# Designing a minibinder for 3-aminobutyryl-CoA ammonia-lyase

The target is 3-aminobutyryl-CoA ammonia-lyase from Actinomycetota. All structures and binding effects here are computed, not measured.

Target sequence: MIGLTVSHRRYVAHAHYGGGLVDGAYALALFGDVATEVCIRTDGDEGLFAGYADVRFLAPVRAGDVVEATAVVVAAGTRSRRLDLRLTVLCRARRDLRPSAAEVLDPPLLAVTATGTVVVPIGHPHGPTEVGKEGNATKEKANPG

Starting design: MKGLEYFTLEDLEELLDEMEEDLASQAKRVKEMKEAAKENPELQSQLKVHEKIYENNAKNFKEVMDEYLKQKKEEEKQ

The predicted pose of the binder on its target:
């Protein structure tokens, strides 16, 4: 599971502030979405987003951006998964040129980084812990006695 | 947060420890941003986002703590 990567792309249709600016919380909502998919893939559970650490807002996000939110699993405990989270701007509107003009950013612009912690509950009774895993639940049921 | 009742007391304790570290880290970020915003008022909108991150972390911590205490009381049947 270390190295598992999930990405979502989104066209940013709405601004939150003047000048087309998007609230920083927008990135966090997208991070929640990719984190949910990570938990589904690792554990068959949507998981719970426990919190963020080390959030950095490196560049603004604007209405008319195409962004990509990416989560990478960088560490895993028993019930926790530590995620490296990134939001990049792939495309950007160029309303300065024409009302509908836009450009592809190459390289993409790194806009937000964060570390997130997600947690998953006890494994499904018939899930991975039953498939040859020596989990405590399996051990308890098969007590050598 | 839904499904906390599916965590054991031990799991909830481990989670609370991790969340407490994240809370402390974010509290430090908020303090740093408050100092920066004094010198540069343009950072006020960014400060508000960091405060919201802390508030959400704290809300989640409280929800996990409430479940932990509930399970702890249920364990104390005497």
């Amino acid at each position: 599971m270390i190295g598992l990567t999930v990405s979502h792309r989104r066209y940013v249709a709405h601004a939150h502030y003047g000048g087309g600016l998007v609230d920083g919380a927008y990135a966090l909502a997208l991070f929640g979405d990719v984190a949910t998919e990570v938990c589904i893939r690792t554990d068959g559970d949507e998981g719970l987003f426990a919190g963020y650490a080390d959030v950095r807002f490196l560049a603004p996000v604007r209405a008319g951006d195409v962004v990509e939110a990416t989560a990478v699993v960088v560490a895993a405990g028993t019930r926790s998964r530590r995620l490296d989270l990134r939001l990049t701007v792939l495309c950007r509107a160029r309303r300065d040129l024409r009302p509908s003009a836009a450009e592809v950013l190459d390289p993409p612009l790194l806009a937000v980084t964060a570390t997130g912690t997600v947690v998953v509950p006890i494994g499904h009774p018939h899930g991975p812990t039953e498939v040859g895993k020596e989990g405590n639940a399996t051990k308890e049921k098969a007590n050598p006695g | 947060m839904k499904g906390l009742e599916y965590f054991t007391l031990e799991d909830l304790e481990e989670l609370l420890d991790e969340m407490e570290e994240d809370l402390a880290s974010q509290a430090k970020r908020v303090k740093e941003m408050k100092e920066a915003a004094k010198e540069n008022p343009e950072l006020q909108s960014q400060l508000k986002v960091h405060e919201k991150i802390y508030e959400n972390n704290a809300k989640n911590f409280k929800e996990v703590m409430d479940e932990y205490l509930k399970q702890k009381k249920e364990e104390e049947k005497q």

The 78-residue binder has an opening loop and two helices. In the loop, F7 rests against target L48, V119, V120 and P121. Along the first helix, D11 and D22 form salt bridges with target R79 and R82, respectively. The second helix lies across the target strand residues from F49 to F57. Each variant is built on and compared with the working design, the best one so far.

## E18->Y, V49->A and N60->G

Do E18->Y, V49->A and N60->G reduce the binder's affinity for the target?

Yes, predicted affinity seems to decrease. Originally, E18 in the first helix hydrogen-bonds to target S80. In the second helix, V49 touches target G24 and F57, and N60 hydrogen-bonds to the backbone of target F49. Alanine offers less surface and glycine has no side chain to bond with, but the variant cannot be placed reliably, so the cause is uncertain. The starting design stays.

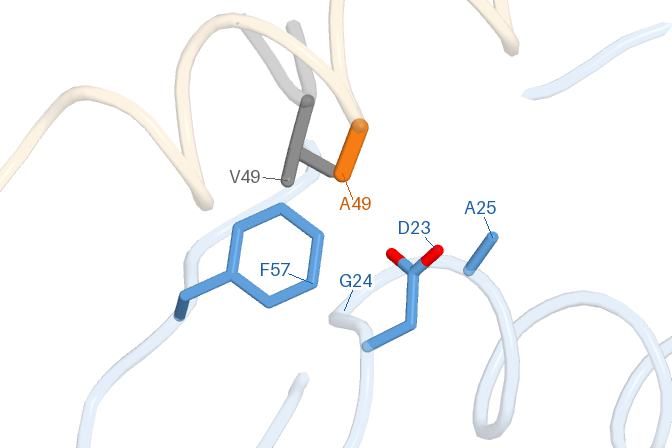
Binder V49->A is shown near target G24 and F57, with the old side chain gray, the new one orange and target residues blue. Only one of the repeated predictions is pictured each time, with dashes for its possible hydrogen bonds; the text counts only contacts that most of the models share.

## D22->E and I53->E

True or false: relative to the working design, D22->E with I53->E would favor binding.

False; the pair is predicted to disfavor it strongly. D22 bonds to target R82 and T117, while I53, in the second helix, nestles among target L28, Y52, V55 and F57. Burying a charge in that hydrophobic patch is probably costly, though there is no dependable model of the new complex. Neither substitution is kept.

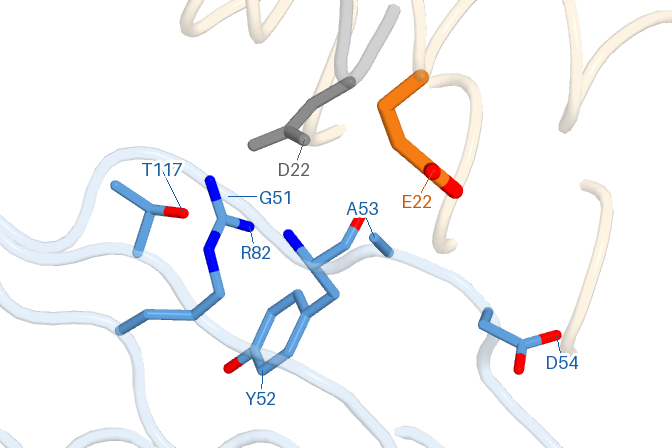
Binder D22->E is shown near target A53, R82 and T117.

## D11->Q and H50->F

Could you tell me whether the variant with D11->Q and H50->F loses or gains affinity?

It loses predicted affinity. Glutamine lacks the charge that pairs D11 with target R79. H50, in the second helix, lies against target V55 and F57, and phenylalanine removes its capacity for hydrogen bonds. How this variant sits is unclear, so neither change can be blamed, and both are dropped.

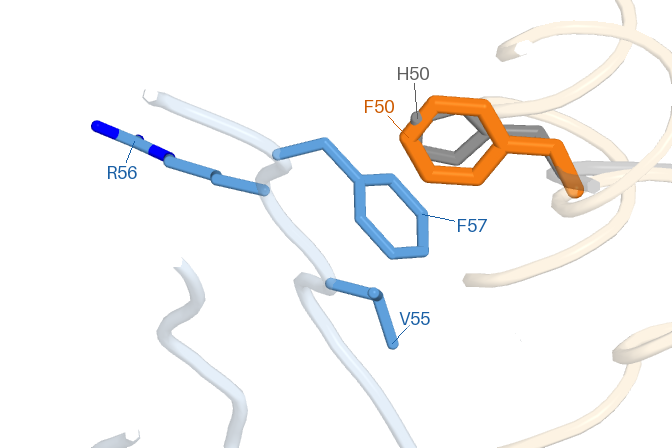
Binder H50->F is shown beside target V55, R56 and F57.

## F7->W and M19->Y

How does binding shift, if at all, with F7->W and M19->Y?

It shifts downward in the prediction. F7 occupies the nonpolar patch around target V119, and M19, in the first helix, touches target A50. Bulkier rings may fit poorly, but without a trustworthy placement that remains a guess. The starting design stays.

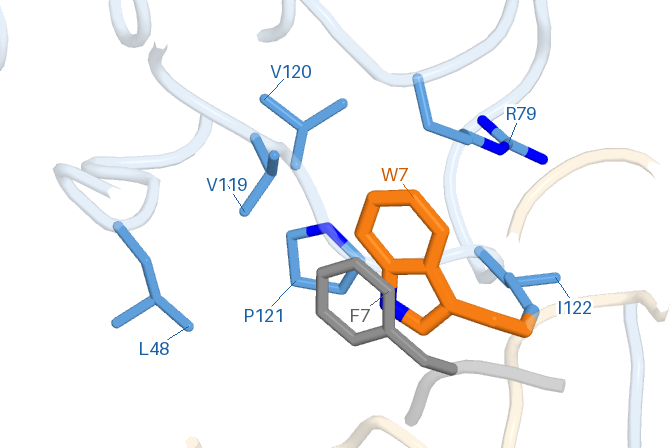
Binder F7->W is shown near target L48, V119 and P121.

## Q26->I and S45->H

Do Q26->I and S45->H give better affinity than the working design has?

Yes, far better predicted affinity. Neither original residue holds a steady contact. Now I26, in the first helix, lies against target Y52, A53 and D54, while H45, in the second, touches and hydrogen-bonds to target Y17. Binder S25 and H50 gain hydrogen bonds to the backbone of target A53 and V55, respectively, although binder L4 leaves target L48.

Isoleucine plausibly covers the strand better than polar glutamine, and histidine reaches farther than serine. Their contributions are not separated here, and both enter the working design.

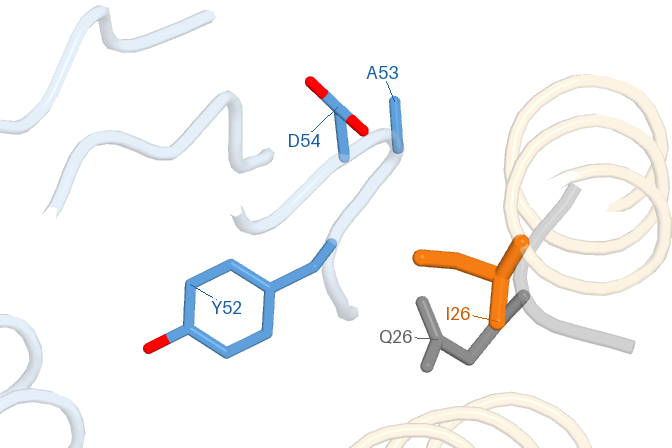
Binder Q26->I is shown beside target Y52, A53 and D54.

## F7->W and E14->R

Would swapping the working design for the variant with F7->W and E14->R improve our hit?

No, it is a large predicted setback. W7 keeps target R79, V119 and P121 but loses L48 and V120, and binder Y6 loses its backbone hydrogen bond with target I122. In the first helix, E14 grazes target T78, whereas R14 finds no lasting partner. The larger ring may displace the loop, or arginine may be unwelcome near target R79. Neither is kept.

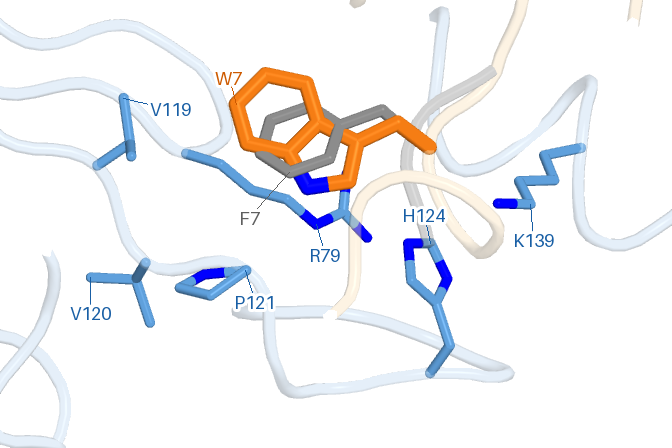
Binder F7->W is shown near target R79, V119 and P121, with the old binder laid onto the new pose.

## S25->W and H45->K

Do S25->W and H45->K reduce the binder's affinity?

Yes, computed affinity seems to fall sharply. W25 touches target A53 and D54 but gives up serine's hydrogen bond to the A53 backbone. K45 still meets target Y17, without histidine's hydrogen bond. Binder I26 also loses target Y52 and A53, suggesting that tryptophan's bulk disturbs the helix's fit against the strand. Both are dropped.

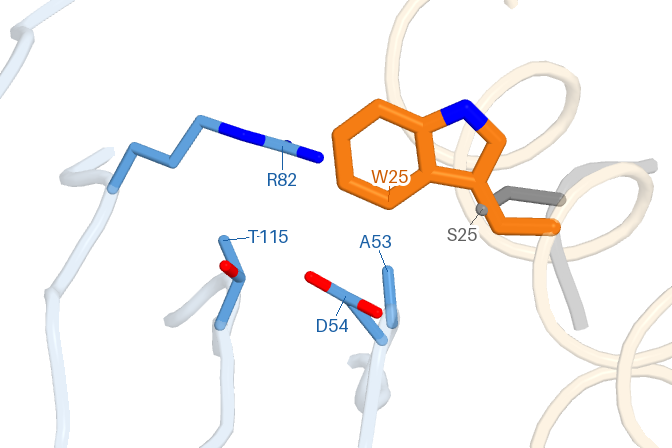
Binder S25->W is shown near target A53, D54 and R82.

## F7->I and D22->I

True or false: F7->I with D22->I would favor binding.

False; modelled binding is much weaker. I7 retains target V119 and P121 but loses L48, R79 and V120. I22 still touches target A53, but a hydrocarbon cannot replace aspartate's salt bridge to target R82 or its hydrogen bond to T117. Binder S25 and I26 lose strand contacts too. Either substitution could contribute, and neither is kept.

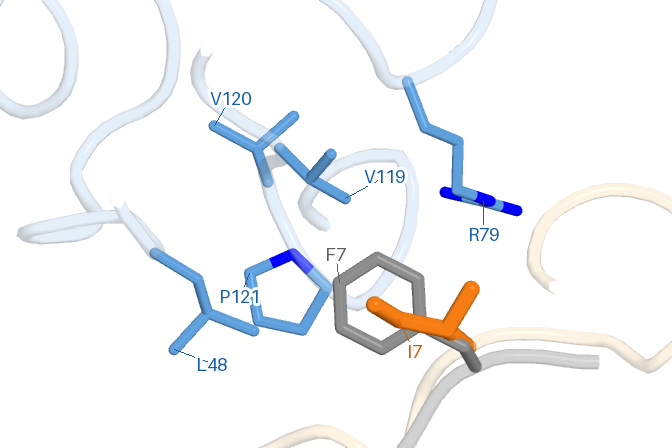
Binder F7->I is shown near target L48, R79, V119 and P121.

## D11->F and V49->F

Could you say whether the variant with D11->F and V49->F loses or gains affinity?

It loses a great deal of predicted affinity. Both rings touch more of the target: binder F11 adds target V119 to R79, and binder F49 adds target G24, L28 and V55 to F57. Elsewhere, however, binder Y6, I26 and R29 lose interactions with target I122, Y52 and R56, respectively. Added bulk may come at the expense of the overall fit. The working design stays.

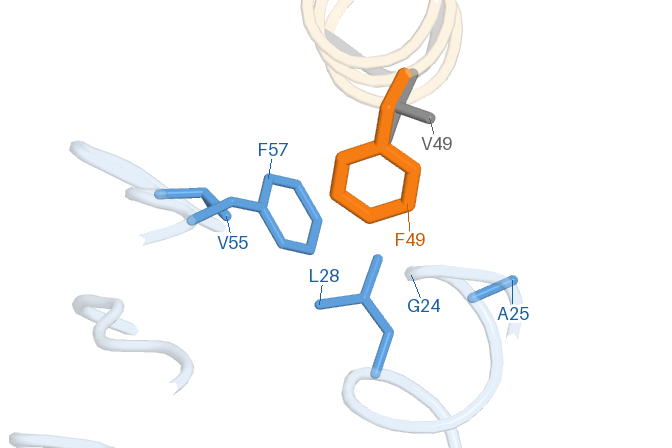
Binder V49->F is shown among target G24, L28, V55 and F57.

## V49->T and H50->L

Can you tell me how binding shifts, if at all, with V49->T and H50->L?

Predicted binding shifts upward. T49, similar in size to valine, touches target G24 as well as F57. L50 stays against target F57 but cannot make histidine's hydrogen bond to the backbone of target V55. Binder R29 now bonds to that backbone and also touches target D54. Leucine may suit the aromatic neighbor while arginine takes over the polar role. Both substitutions are carried forward.

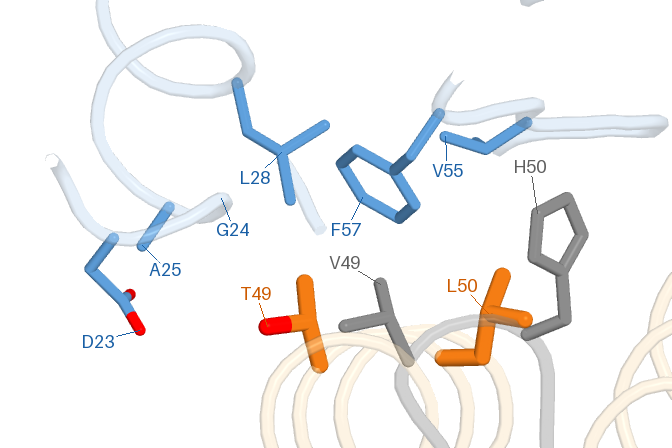
Binder V49->T and H50->L are shown near target G24, V55 and F57.

## E35->A, K48->R and V64->A

Do E35->A, K48->R and V64->A give better affinity than the working design has?

No, predicted affinity is about equal. None of these helical positions holds a steady target contact beforehand, and afterward only R48 brushes target Y17, which probably explains the lack of change. None is adopted.

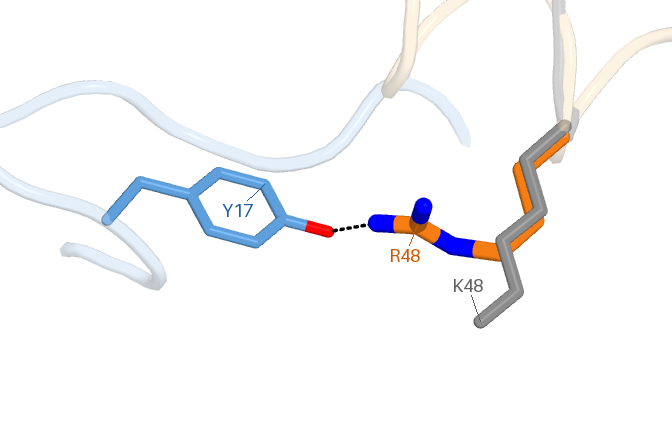
Binder K48->R is shown near target Y17.

## H45->S and E75->A

Would switching to the variant with H45->S and E75->A improve our hit?

No, it is predicted to be a lateral change. H45 rests against target Y17, which serine only skims, and position 75, late in the second helix, has no steady contact either way. Histidine thus looks dispensable here, hinting that Q26->I mattered more in their joint gain. The working design retains H45 and E75.

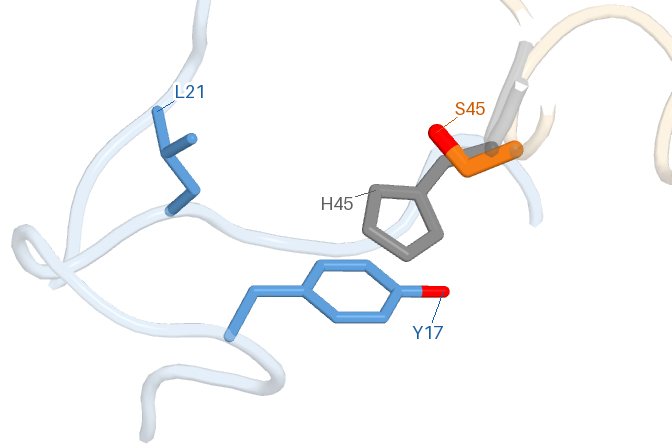
Binder H45->S is shown near target Y17 and L21.

## F7->L, K28->Q and A36->L

Do F7->L, K28->Q and A36->L reduce the binder's affinity?

No, predicted affinity seems to increase. L7 holds target R79, V119 and P121 while releasing L48 and V120. Around it, binder L4 regains target L48, binder E5 reaches target P128, and binder Y6 meets target P121. Leucine may let the loop settle more favorably. Positions 28 and 36 in the first helix have no steady contacts before or after, but could act indirectly. All three substitutions join the working design.

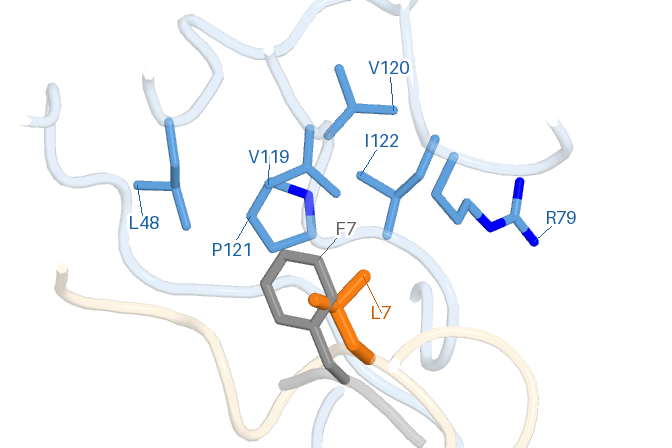
Binder F7->L is shown near target L48, R79, V119 and P121.

## D11->E and D22->T

True or false: D11->E with D22->T would favor binding.

False; the pair is expected to disfavor it. E11 preserves the salt bridge with target R79 and also touches T78. T22 lies against target Y52 and A53 but loses the bonds to R82 and T117, which seems the likelier cost. The newly gained loop contacts also disappear. Neither substitution is kept.

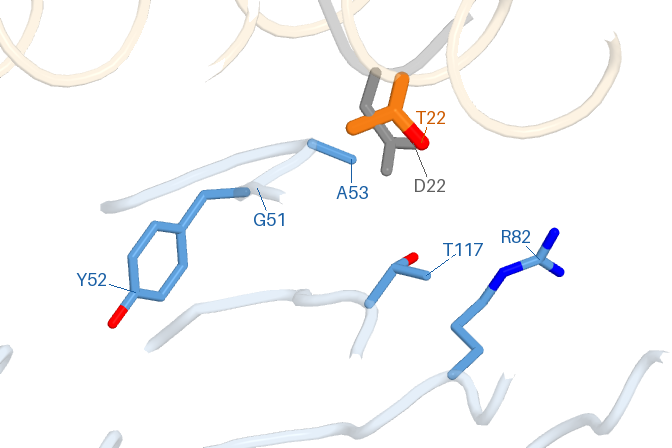
Binder D22->T is shown near target Y52, A53, R82 and T117.

## M1->S and H45->Y

Would you tell me whether the variant with M1->S and H45->Y loses or gains affinity?

It loses heavily in predicted affinity. M1 covers target L48 and A50, whereas small, polar serine holds no contact. Y45 meets target Y17 as histidine does. Binder Y6 also loses its backbone hydrogen bonds with target G123 and H124, so methionine may help anchor the opening loop, though tyrosine's share is unknown. Both are dropped.

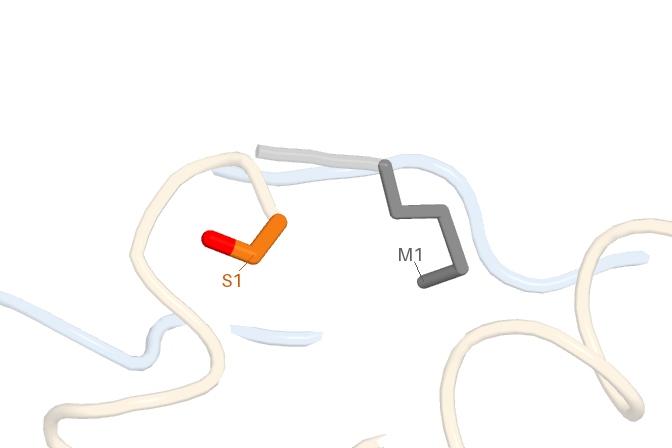
Binder M1->S is shown with the old binder laid onto the new pose and no target residue close enough to draw.

## D22->F and N56->D

How does binding shift, if at all, with D22->F and N56->D?

Modelled binding shifts steeply downward. F22 spreads over target G51, Y52, A53 and T117 but forfeits aspartate's polar bonds. Binder E18 picks up target R82 and T117, while binder Y6 loses its backbone bonds to target G123 and H124, suggesting a costly rearrangement. Position 56 in the second helix has no steady contact in either form. Neither substitution is kept.

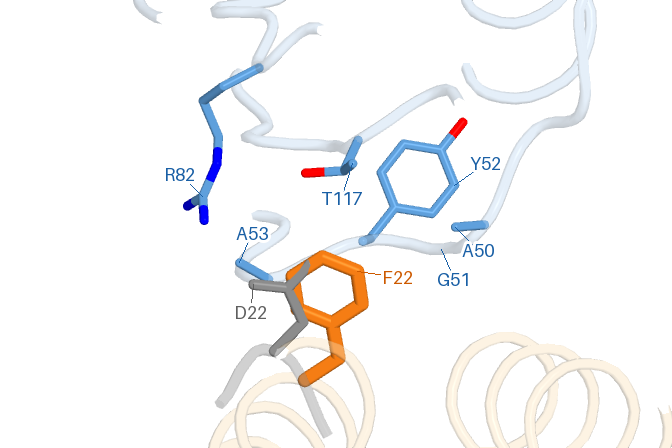
Binder D22->F is shown near target Y52, A53, R82 and T117.

## What this target wants from a binder

The best design overall carries F7->L, Q26->I, K28->Q, A36->L, S45->H, V49->T and H50->L. Its interface is confidently modelled, and it is predicted to bind far better than the start.

Final design: MKGLEYLTLEDLEELLDEMEEDLASIAQRVKEMKELAKENPELQHQLKTLEKIYENNAKNFKEVMDEYLKQKKEEEKQ

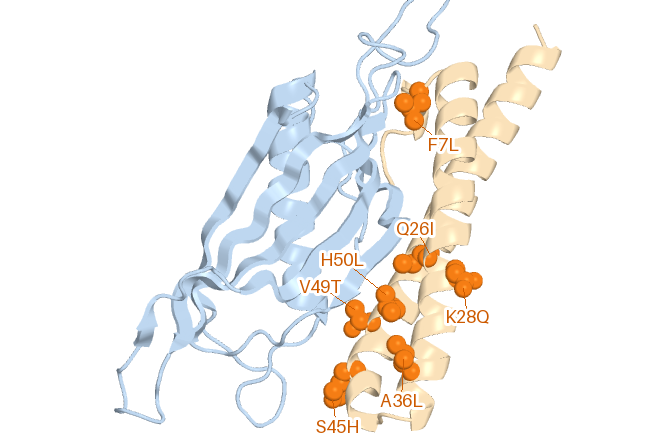
The whole final complex is shown with the target pale blue, the binder pale orange and side chains that differ from the start as orange spheres.

The predictions favor medium-sized nonpolar side chains along the target surface from Y52 to F57, supplied by binder I26, L50 and I53, with a compact T49 alongside. Binder S25, R29, N57 and N60 add hydrogen bonds to the target backbone. Acids at binder positions 11 and 22 complement target R79 and R82, and every variant replacing D22 fares worse, though always with a second substitution. In the opening loop, the favored arrangement has nonpolar M1 and L7 against target L48 and V119, respectively, and the binder Y6 backbone paired with the target loop.

The predictions disfavor variants with tryptophan at binder position 7 or 25, phenylalanine at 11, 22 or 49, serine at 1, or an acid at 53, although none is tested alone. Extra local contact appears to be a poor trade when it disrupts the surrounding hydrogen bonds.